Student: Our target is the endoribonuclease YbeY from a Chloroflexota bacterium, possibly one domain of it, with this sequence: MILIIVQENFRELVADQILTSAAEAVLLECEVQDSPSLLVRITDDEELKSLNLQYRGINKTTDVLSFPTDFTDPDLESRYLGDIVISYSRAEEQAQKRGHFIEAELQLLVVHGVLHLLGYDHGELKEKEEMWSIQSRILGKLGLDIDVEDK
The starting binder is a 64-residue minibinder: MSSEQKEKAKEIVDEFYDYLLENPKDKSNEELLEYKKELVKKLDADPSVLFFIYGILTRGKAYV

Backbone model:
């Protein structure tokens, strides 16, 4: 189950369906077959800054944080991949800077976040190229013409 | 999960994040989990809601 939680201040600005569609597109592209659960939370810069400080030791906001888990609960009949937390304000600023709509930026950040939950990373050049390649294919299948050299 | 249970889950997640961020350094993972259990009980939510936010509650590495 893909659970979408939009903070009250942004509820009227975000359609859950665009976020679930992005997450499902990742699971499909990566051939994930067990129908896992995950959380996408849309919130503000203050929440992201606090989480980034607490969990990464960095006293700055960010656009997205992904919290993968190795947890498997036999009673759930499915695994939990983890949490994705997105700053609406950072996504809006980045969408404006990159010249596309907020919805496209939010879908990019969900795709990026779910790839992290699946164990992709971009710390080394080869890992970055693989993750970027998969990310670009998924965005193309969502109908997004987005060039994201730095995500 | 029913539409009613999804709305309860949304409320629990919102209240939990507010609690987490109020004084984040003063709360252990055990205290955070106990607070989430209290919210699930208070709102008569499905116990499966307890599995959301496990990424944050595990001493997991956060990624950007």
């Amino acid at each position: 189950m893909i659970l979408i939680i939009v903070q009250e201040n942004f509820r009227e600005l975000v359609a859950d369906q665009i976020l679930t569609s992005a997450a499902e597109a990742v699971l499909l592209e990566c051939e994930v077959q067990d129908s896992p659960s995950l959380l996408v939370r849309i919130t503000d810069d203050e929440e992201l800054k606090s989480l980034n400080l607490q969990y990464r030791g960095i006293n700055k906001t960010t656009d997205v944080l992904s919290f993968p888990t190795d947890f498997t609960d036999p009673d759930l009949e499915s695994r939990y991949l983890g949490d994705i937390v997105i700053s609406y304000s950072r996504a809006e600023e980045q969408a404006q800077k990159r010249g596309h709509f907020i919805e496209a930026e939010l879908q990019l950040l969900v795709v990026h976040g779910v790839l992290h939950l699946l164990g992709y990373d971009h710390g080394e050049l080869k890992e970055k190229e693989e993750m970027w390649s998969i990310q670009s294919r998924i965005l193309g299948k969502l109908g997004l013409d987005i060039d994201v050299e730095d995500k | 999960m029913s539409s009613e249970q999804k709305e309860k889950a949304k409320e629990i997640v919102d209240e939990f994040y507010d609690y987490l961020l109020e004084n984040p350094k003063d709360k252990s993972n055990e205290e955070l989990l106990e607070y989430k259990k209290e919210l699930v009980k208070k709102l008569d939510a499905d116990p499966s809601v307890l599995f959301f936010i496990y990424g944050i509650l595990t001493r997991g590495k956060a990624y950007v």
Where does it sit?

Tutor: On a largely greasy face of the target. Strand residues Met1, Leu3, Ile5, Leu39, Phe71 and Tyr80 form much of it, bordered by helix residues Glu47, Leu51, Tyr55 and Arg56, with His112, His116 and His122 at one edge. The binder uses helix 1, helix 3 and its C-terminal tail. Structures and binding effects alike are computed with a model, not measured.

Student: The first mutant has leucine 20 to tyrosine and glycine 55 to leucine. How does it do?

Tutor: It comes out behind the starting design in the prediction, so neither edit is kept. Binder Leu20 lightly touches the target's Leu51 and Tyr55, and Gly55 sits close to Phe67, Pro68 and Tyr80. The mutant's pose is uncertain, but added bulk at both places may crowd the interface.

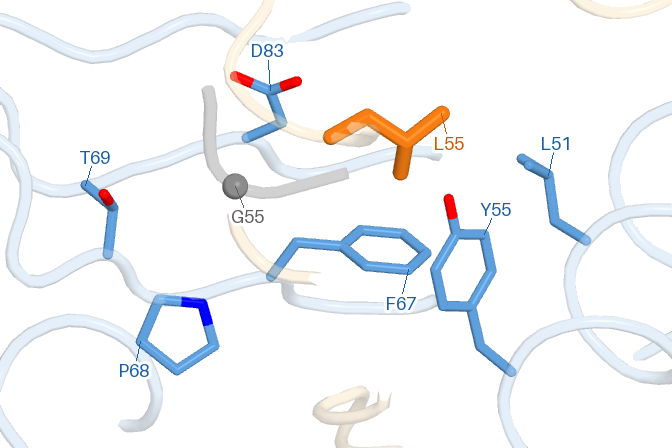
Glycine 55 to leucine, with the old side chain in gray, the new one in orange and the target's Tyr55, Phe67, Pro68 and Asp83 among the residues in blue. Only one of the repeated predictions is pictured each time, with dashes for its possible hydrogen bonds; some don't hold up in repeat predictions, and the text doesn't count them.

Student: Next, proline 24 to glutamine with phenylalanine 52 to glutamate, again on the starting design?

Tutor: Computed binding goes down by a large margin, and the starting design stays. Phe52, on helix 3, lies against the target's Met1, Leu3 and Tyr80, while Pro24 only grazes Gln54. No reliable pose emerges for the mutant. A negative charge probably suits that greasy patch poorly, though the two edits aren't separated.

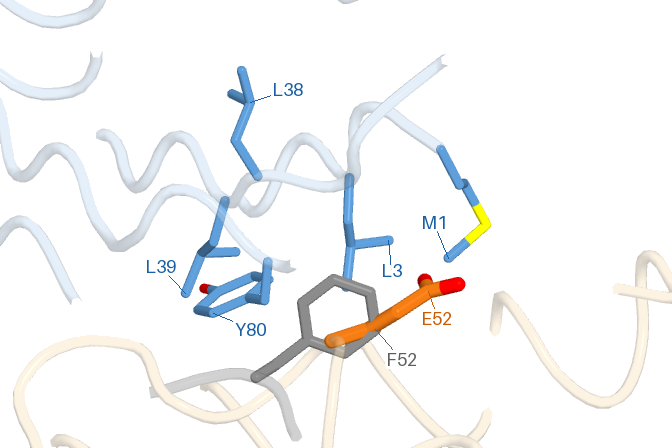
Phenylalanine 52 to glutamate, laid onto the earlier design's pose, near the target's Met1, Leu3, Leu38, Leu39 and Tyr80.

Student: What about glutamate 15 to leucine, phenylalanine 51 to isoleucine and isoleucine 56 to leucine together?

Tutor: This one is strongly favored by the calculation, and all three edits enter the working design. Residue 15 has no steady target contact before or after. Residue 51 keeps Phe71, gives up Asp73 and Leu76, and gains Tyr80. Leu56 still rests on Tyr55 and Phe67, while its backbone hydrogen bond moves from Asp83 to Tyr55. On helix 1, Lys10 now reaches Leu3 and Tyr17 reaches Leu39. Perhaps the slimmer residue 51 lets the helices settle better, but no single edit can claim the gain.

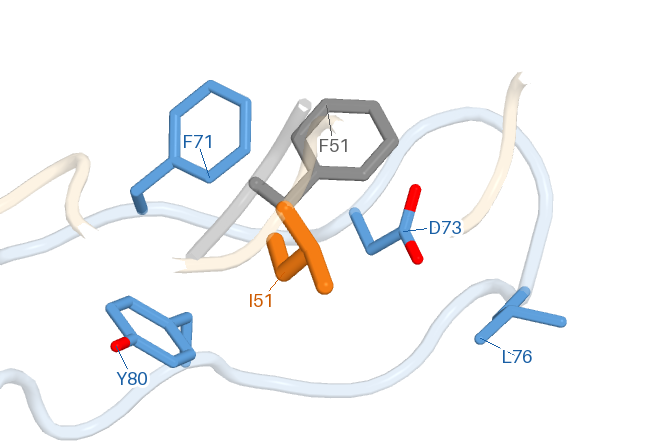
Phenylalanine 51 to isoleucine, beside the target's Phe71, Asp73, Leu76 and Tyr80.

Student: Now isoleucine 51 to leucine, leucine 56 to isoleucine and valine 64 to glutamate?

Tutor: The trio is predicted to weaken binding greatly, so the working design is unchanged. Leu51 actually adds Asp73 and Leu76, but Ile56 loses its backbone bond to Tyr55. In the tail, Glu64 forms a salt bridge with the target's Arg56 and a hydrogen bond with Thr62, yet sits near Asp63. That like charge may offset the new bonds.

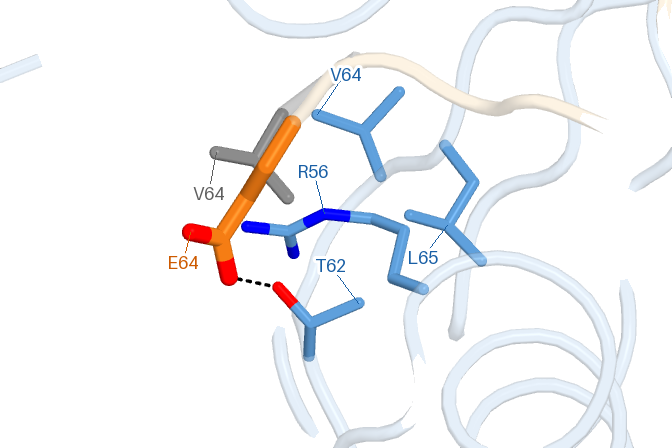
Valine 64 to glutamate, with the target's Arg56, Thr62, Val64 and Leu65.

Student: And isoleucine 53 to arginine, leucine 56 to phenylalanine and arginine 59 to asparagine?

Tutor: Expected to hurt, so none is carried forward. Locally it looks reasonable: Phe56 adds Leu51 to its contacts with Tyr55 and Phe67, Arg53 grazes Phe71 and Tyr80, and the Asn59 side chain bonds to the backbone of Pro68. On helix 1, though, Tyr17 loses Leu39 and its hydrogen bond to Asp83, gaining one to Glu47 instead. The contacts don't clearly explain the drop.

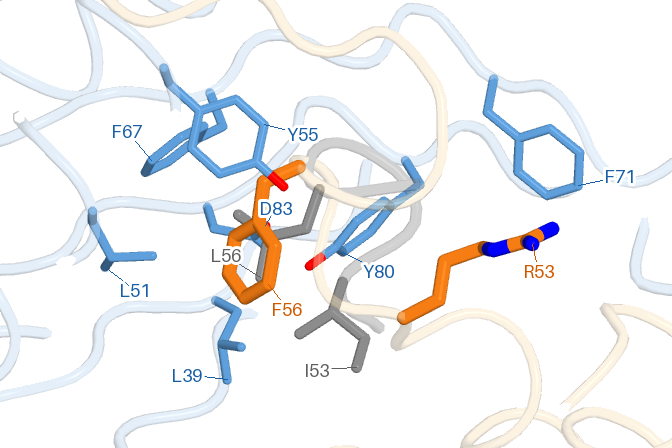
Leucine 56 to phenylalanine and isoleucine 53 to arginine, with the target's Leu51, Tyr55, Phe67, Phe71 and Tyr80 among the residues drawn.

Student: Suppose tyrosine 17 becomes glutamine and isoleucine 51 becomes glycine?

Tutor: The pair falls far behind the working design in the prediction and is dropped. Tyr17 lies against the target's Leu39, Arg41 and Val85 and hydrogen-bonds to Asp83; Ile51 covers Phe71 and Tyr80. The new pose can't be trusted in detail, but the mutant gives up an aromatic ring and a greasy side chain, a likely loss of contact.

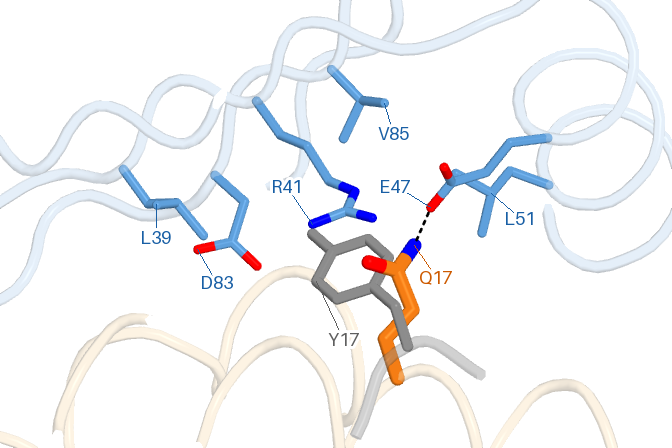
Tyrosine 17 to glutamine, near the target's Leu39, Arg41, Glu47, Asp83 and Val85.

Student: Then a gentler change there, tyrosine 17 to phenylalanine, with tyrosine 63 to glutamate and valine 64 to lysine?

Tutor: Heavily disfavored by the calculation; the working design stands. Phe17 keeps Arg41 and Val85 and picks up Glu47 and Leu51, but loses Leu39 and the hydrogen bond to Asp83. Glu63 keeps its backbone pairing with Ser66, loses Pro68 and sits near Asp121. Lys64 gains a salt bridge with Asp63 but leaves Arg56 and approaches Lys151. Like charges in the tail are one plausible cost.

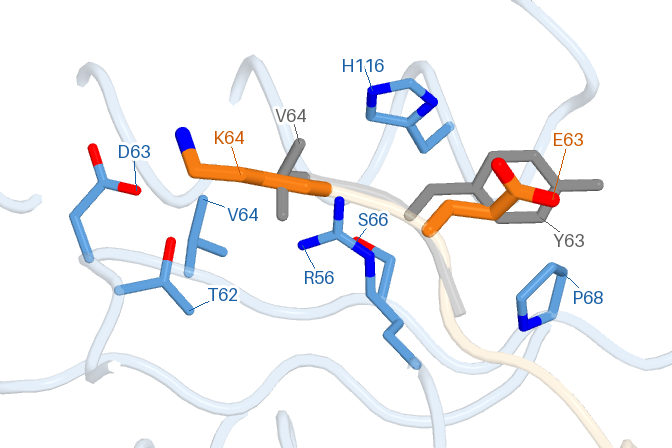
Valine 64 to lysine and tyrosine 63 to glutamate, around the target's Arg56, Asp63, Ser66, Pro68 and His116.

Student: How about tyrosine 17 to proline with alanine 62 to lysine?

Tutor: Computed binding drops sharply, and neither edit is kept. Tyr17 has the contacts just described, and Ala62, in the tail, rests on the target's Arg56 and Phe67. The mutant has no dependable pose. Proline tends to disrupt a helix, which may be part of the trouble, but lysine's share is unknown.

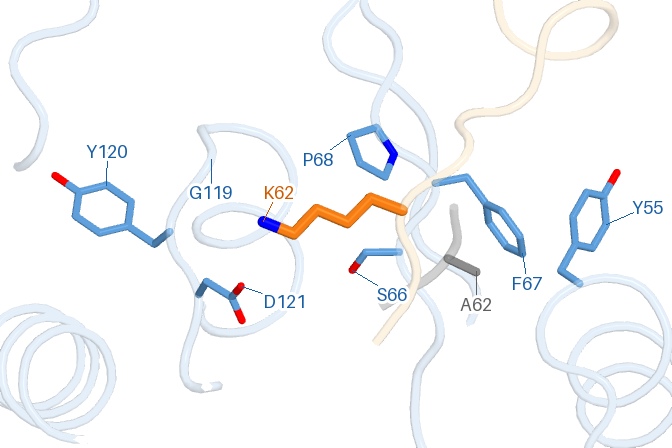
Alanine 62 to lysine, with the target's Tyr55, Ser66, Phe67, Pro68 and Asp121 among the residues drawn.

Student: Isoleucine 51 to lysine, plus leucine 56 to isoleucine?

Tutor: That mutant is predicted to weaken binding, so the working design remains. Lys51 gives up Phe71, keeps Tyr80 and gains Ser37 and Leu76. Ile56 retains all of Leu56's contacts, while Tyr17 loses Leu39. A charged chain may be a poorer match for Phe71, though the edits come as a pair.

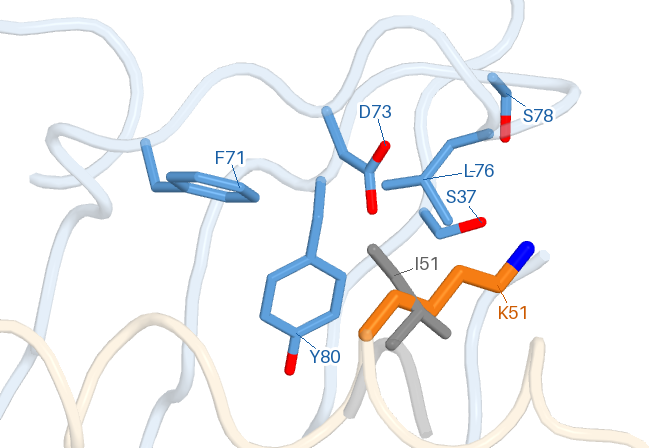
Isoleucine 51 to lysine, near the target's Ser37, Phe71, Leu76 and Tyr80.

Student: The same lysine at 51, now with phenylalanine 52 to isoleucine?

Tutor: It lands far behind in the prediction and goes no further. Ile52 touches only Leu3, where Phe52 also covers Met1 and Tyr80, and Lys51 is left with Leu76 alone. Lys6 loses Met1 and Lys10 loses Leu3 as well. Isoleucine, smaller and without a ring, probably covers too little of this patch.

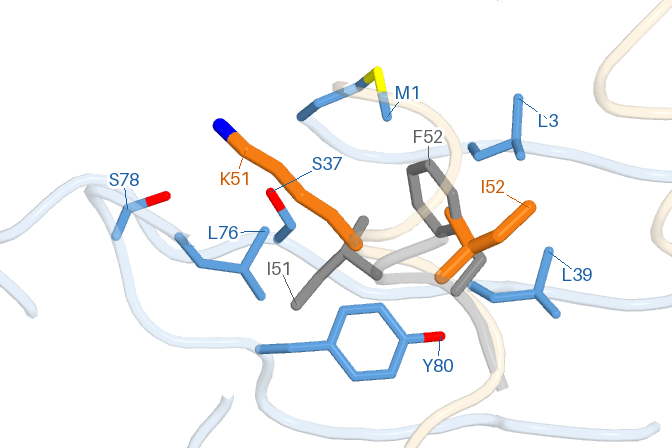
Isoleucine 51 to lysine and phenylalanine 52 to isoleucine, beside the target's Met1, Leu3, Leu76 and Tyr80.

Student: What do glycine 55 to methionine and alanine 62 to glycine do?

Tutor: Together they are expected to hurt badly, and the working design keeps both original residues. Met55 touches Asp83, and there are gains nearby, such as Ile51 on Leu76. Against that, Gly62 only brushes Arg56 and Phe67, Tyr17 loses Leu39, and Leu56 loses its backbone bond to Tyr55. Removing alanine's small side chain may loosen the tail's hold.

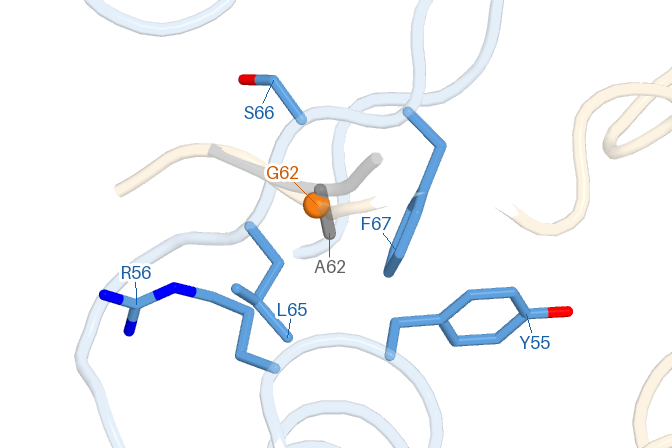
Alanine 62 to glycine, with the target's Tyr55, Arg56, Leu65, Ser66 and Phe67.

Student: Leucine 21 to asparagine and lysine 36 to glycine?

Tutor: The mutant comes out ahead, and both edits join the working design. On helix 1, Leu21 lies against the target's Glu47, Ser50 and Leu51; Asn21 swaps that for a hydrogen bond to Glu47. Residue 36 has no steady target contact either way. Val13 gains Leu3 and Leu39, although Tyr17 loses its bond to Asp83. A polar side chain plausibly suits charged Glu47 better, but the edits aren't tested apart.

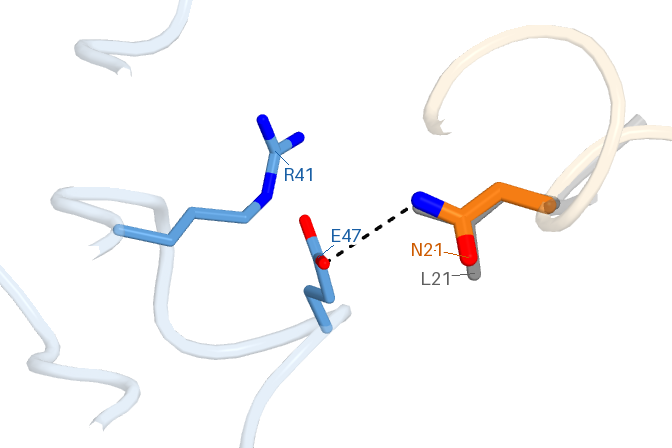
Leucine 21 to asparagine, with the old binder laid onto the new pose, near the target's Arg41 and Glu47.

Student: From there, lysine 10 to tryptophan, isoleucine 51 to methionine and phenylalanine 52 to leucine?

Tutor: A large predicted loss, so all three are discarded. Trp10 keeps Leu3 and Ile5 and bonds to the backbone of Ile4, but the lysine's salt bridge with Asp16 is gone. Met51 trades Phe71 for Leu76. Leu52 keeps Met1 and Tyr80 but loses Leu3 and Ser37, perhaps because it is smaller than phenylalanine.

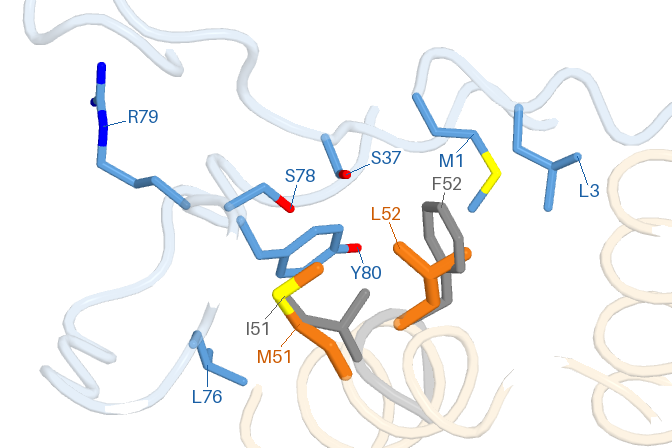
Isoleucine 51 to methionine and phenylalanine 52 to leucine, with the target's Met1, Leu3, Ser37, Leu76 and Tyr80 among the residues drawn.

Student: Tyrosine 17 to glutamine again, this time with alanine 62 to tyrosine?

Tutor: Computed binding goes down, and the working design holds. Tyr62 keeps Arg56 and Phe67 and adds Tyr55, so the tail gains contact. Gln17, however, only grazes Arg41 and Glu47, where Tyr17 lies against Ile5, Leu39 and Arg41. Losing the aromatic ring is a likely cost, though tyrosine 62 can't be cleared.

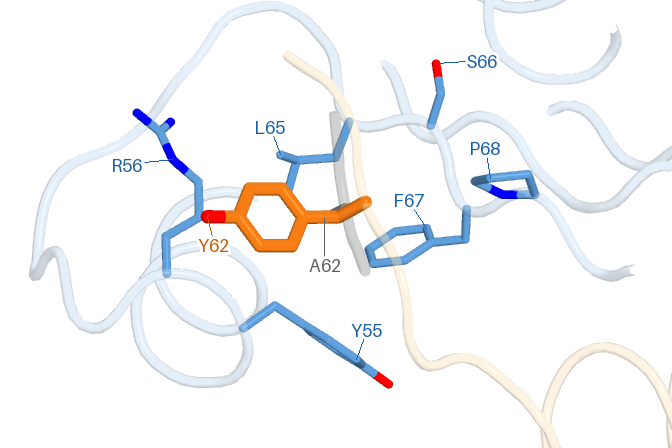
Alanine 62 to tyrosine, near the target's Tyr55, Arg56, Ser66, Phe67 and Pro68.

Student: Aspartate 14 to glutamine, glycine 55 to leucine and valine 64 to aspartate?

Tutor: The calculation disfavors this mutant strongly, and nothing is carried over. Gln14 keeps Ile5 but, being uncharged, loses the salt bridge with Arg11. Leu55 gains Thr69 and Tyr80. Asp64 makes a salt bridge with Arg56, yet its backbone bonds to His116 and His122 disappear, leaving only His112. The lost bonds may outweigh the new ones.

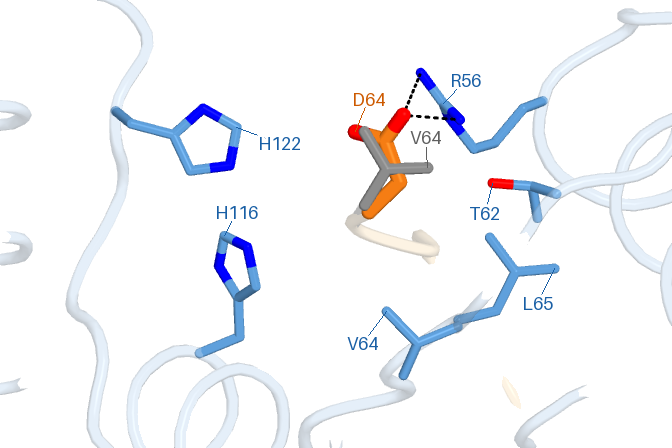
Valine 64 to aspartate, with the target's Arg56, Thr62, His116 and His122 among the residues drawn.

Student: And tyrosine 17 to aspartate with glycine 55 to methionine?

Tutor: Far weaker binding is predicted, so the working design stays put. Asp17 forms a salt bridge with Arg41 but loses Ile5 and Leu39 and sits near Glu47, whose like charge probably counts against it. Met55 gains Leu38, Tyr80 and Gly82, which evidently doesn't rescue the pair.

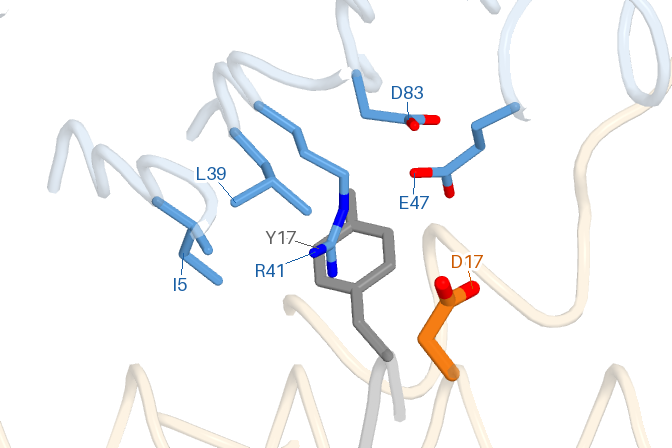
Tyrosine 17 to aspartate, near the target's Ile5, Leu39, Arg41, Glu47 and Asp83.

Student: Methionine 1 to glutamine and arginine 59 to glutamine?

Tutor: The prediction puts this one well behind, and both edits are rejected. The binder's Met1 rests on the target's Met1; Gln1 has no steady contact. Gln59 keeps Tyr55 and Phe67 and hydrogen-bonds to Tyr55 and Asp83, but the arginine's salt bridge with Asp83 is lost. Losing that charge pairing may matter, as may the bare Met1.

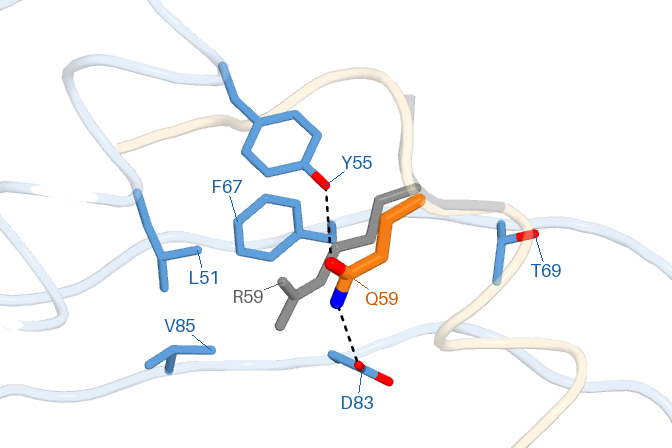
Arginine 59 to glutamine, with the target's Tyr55, Phe67 and Asp83 among the residues drawn.

Student: Phenylalanine 16 to isoleucine, lysine 37 to isoleucine and isoleucine 51 to lysine?

Tutor: Computed binding stays about level, so the working design isn't replaced. Residues 16 and 37 lack steady target contacts before and after. Lys51 loses Phe71 and Tyr80 but hydrogen-bonds to Ser37 and Ser78 and touches Leu76. Those polar bonds may roughly repay the lost greasy contact.

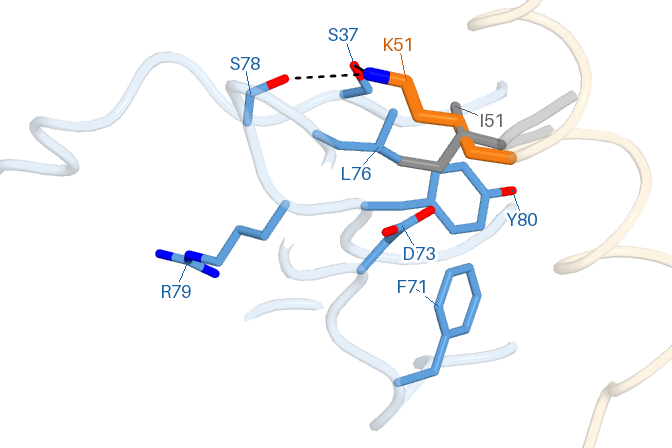
Isoleucine 51 to lysine, beside the target's Ser37, Phe71, Leu76, Ser78 and Tyr80.

Student: Lysine 6 to leucine with proline 47 to valine?

Tutor: This pair is predicted to strengthen binding, and both edits are adopted. Lys6, on helix 1, has no steady contact, whereas Leu6 lies against the target's Met1. At the start of helix 3, Pro47 just grazes Leu76, and Val47 rests on it properly. Tyr17 gains Glu47 but loses Leu39. Greasy side chains meeting greasy neighbors is a natural explanation, with credit shared.

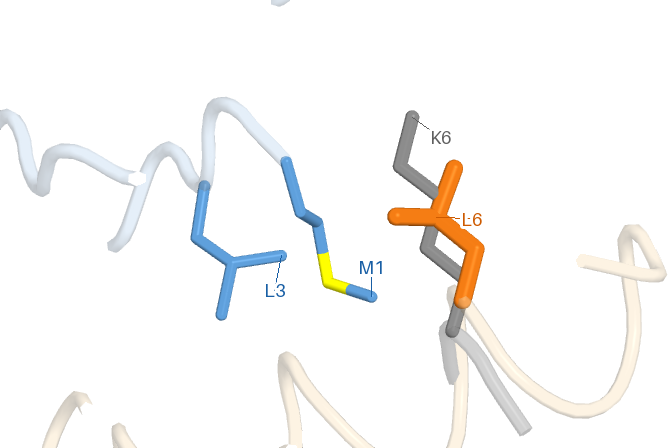
Lysine 6 to leucine, with the target's Met1 and Leu3.

Student: So which design finishes on top?

Tutor: The one holding that pair, predicted to bind far better than the start. It combines leucine 6, leucine 15, asparagine 21, glycine 36, valine 47, isoleucine 51 and leucine 56: MSSEQLEKAKEIVDLFYDYLNENPKDKSNEELLEYGKELVKKLDADVSVLIFIYGLLTRGKAYV

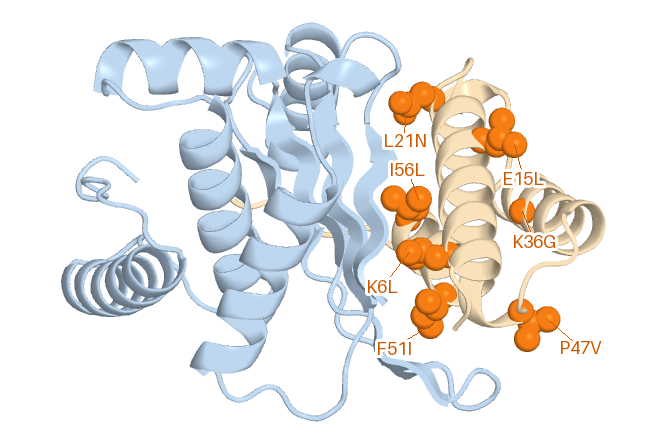
The whole final complex, with the target in pale blue, the binder in pale orange and the side chains that differ from the start as orange spheres.

Student: What does this target want from a binder?

Tutor: The predictions favor a greasy core with selective polar contacts around it. Keep phenylalanine at 52, over Met1, Leu3 and Tyr80: glutamate, isoleucine and leucine all appear in much weaker mutants. Keep tyrosine at 17, since glutamine, phenylalanine, proline and aspartate all come with losses. Position 51 favors isoleucine, though lysine once breaks even. Leucine at 6 and valine at 47 suit Met1 and Leu76.

For polar partners, favor asparagine at 21 for Glu47, lysine at 10 for Asp16, aspartate at 14 for Arg11 and arginine at 59 for Asp83. In the tail, keep alanine at 62 and uncharged valine at 64; glutamate, lysine and aspartate at 64 all accompany large losses, even with new salt bridges. Avoid filling glycine 55 with leucine or methionine, and avoid putting charge beside like charge. Nearly all these edits were tested in company, so treat each lesson as a lean, not a proof.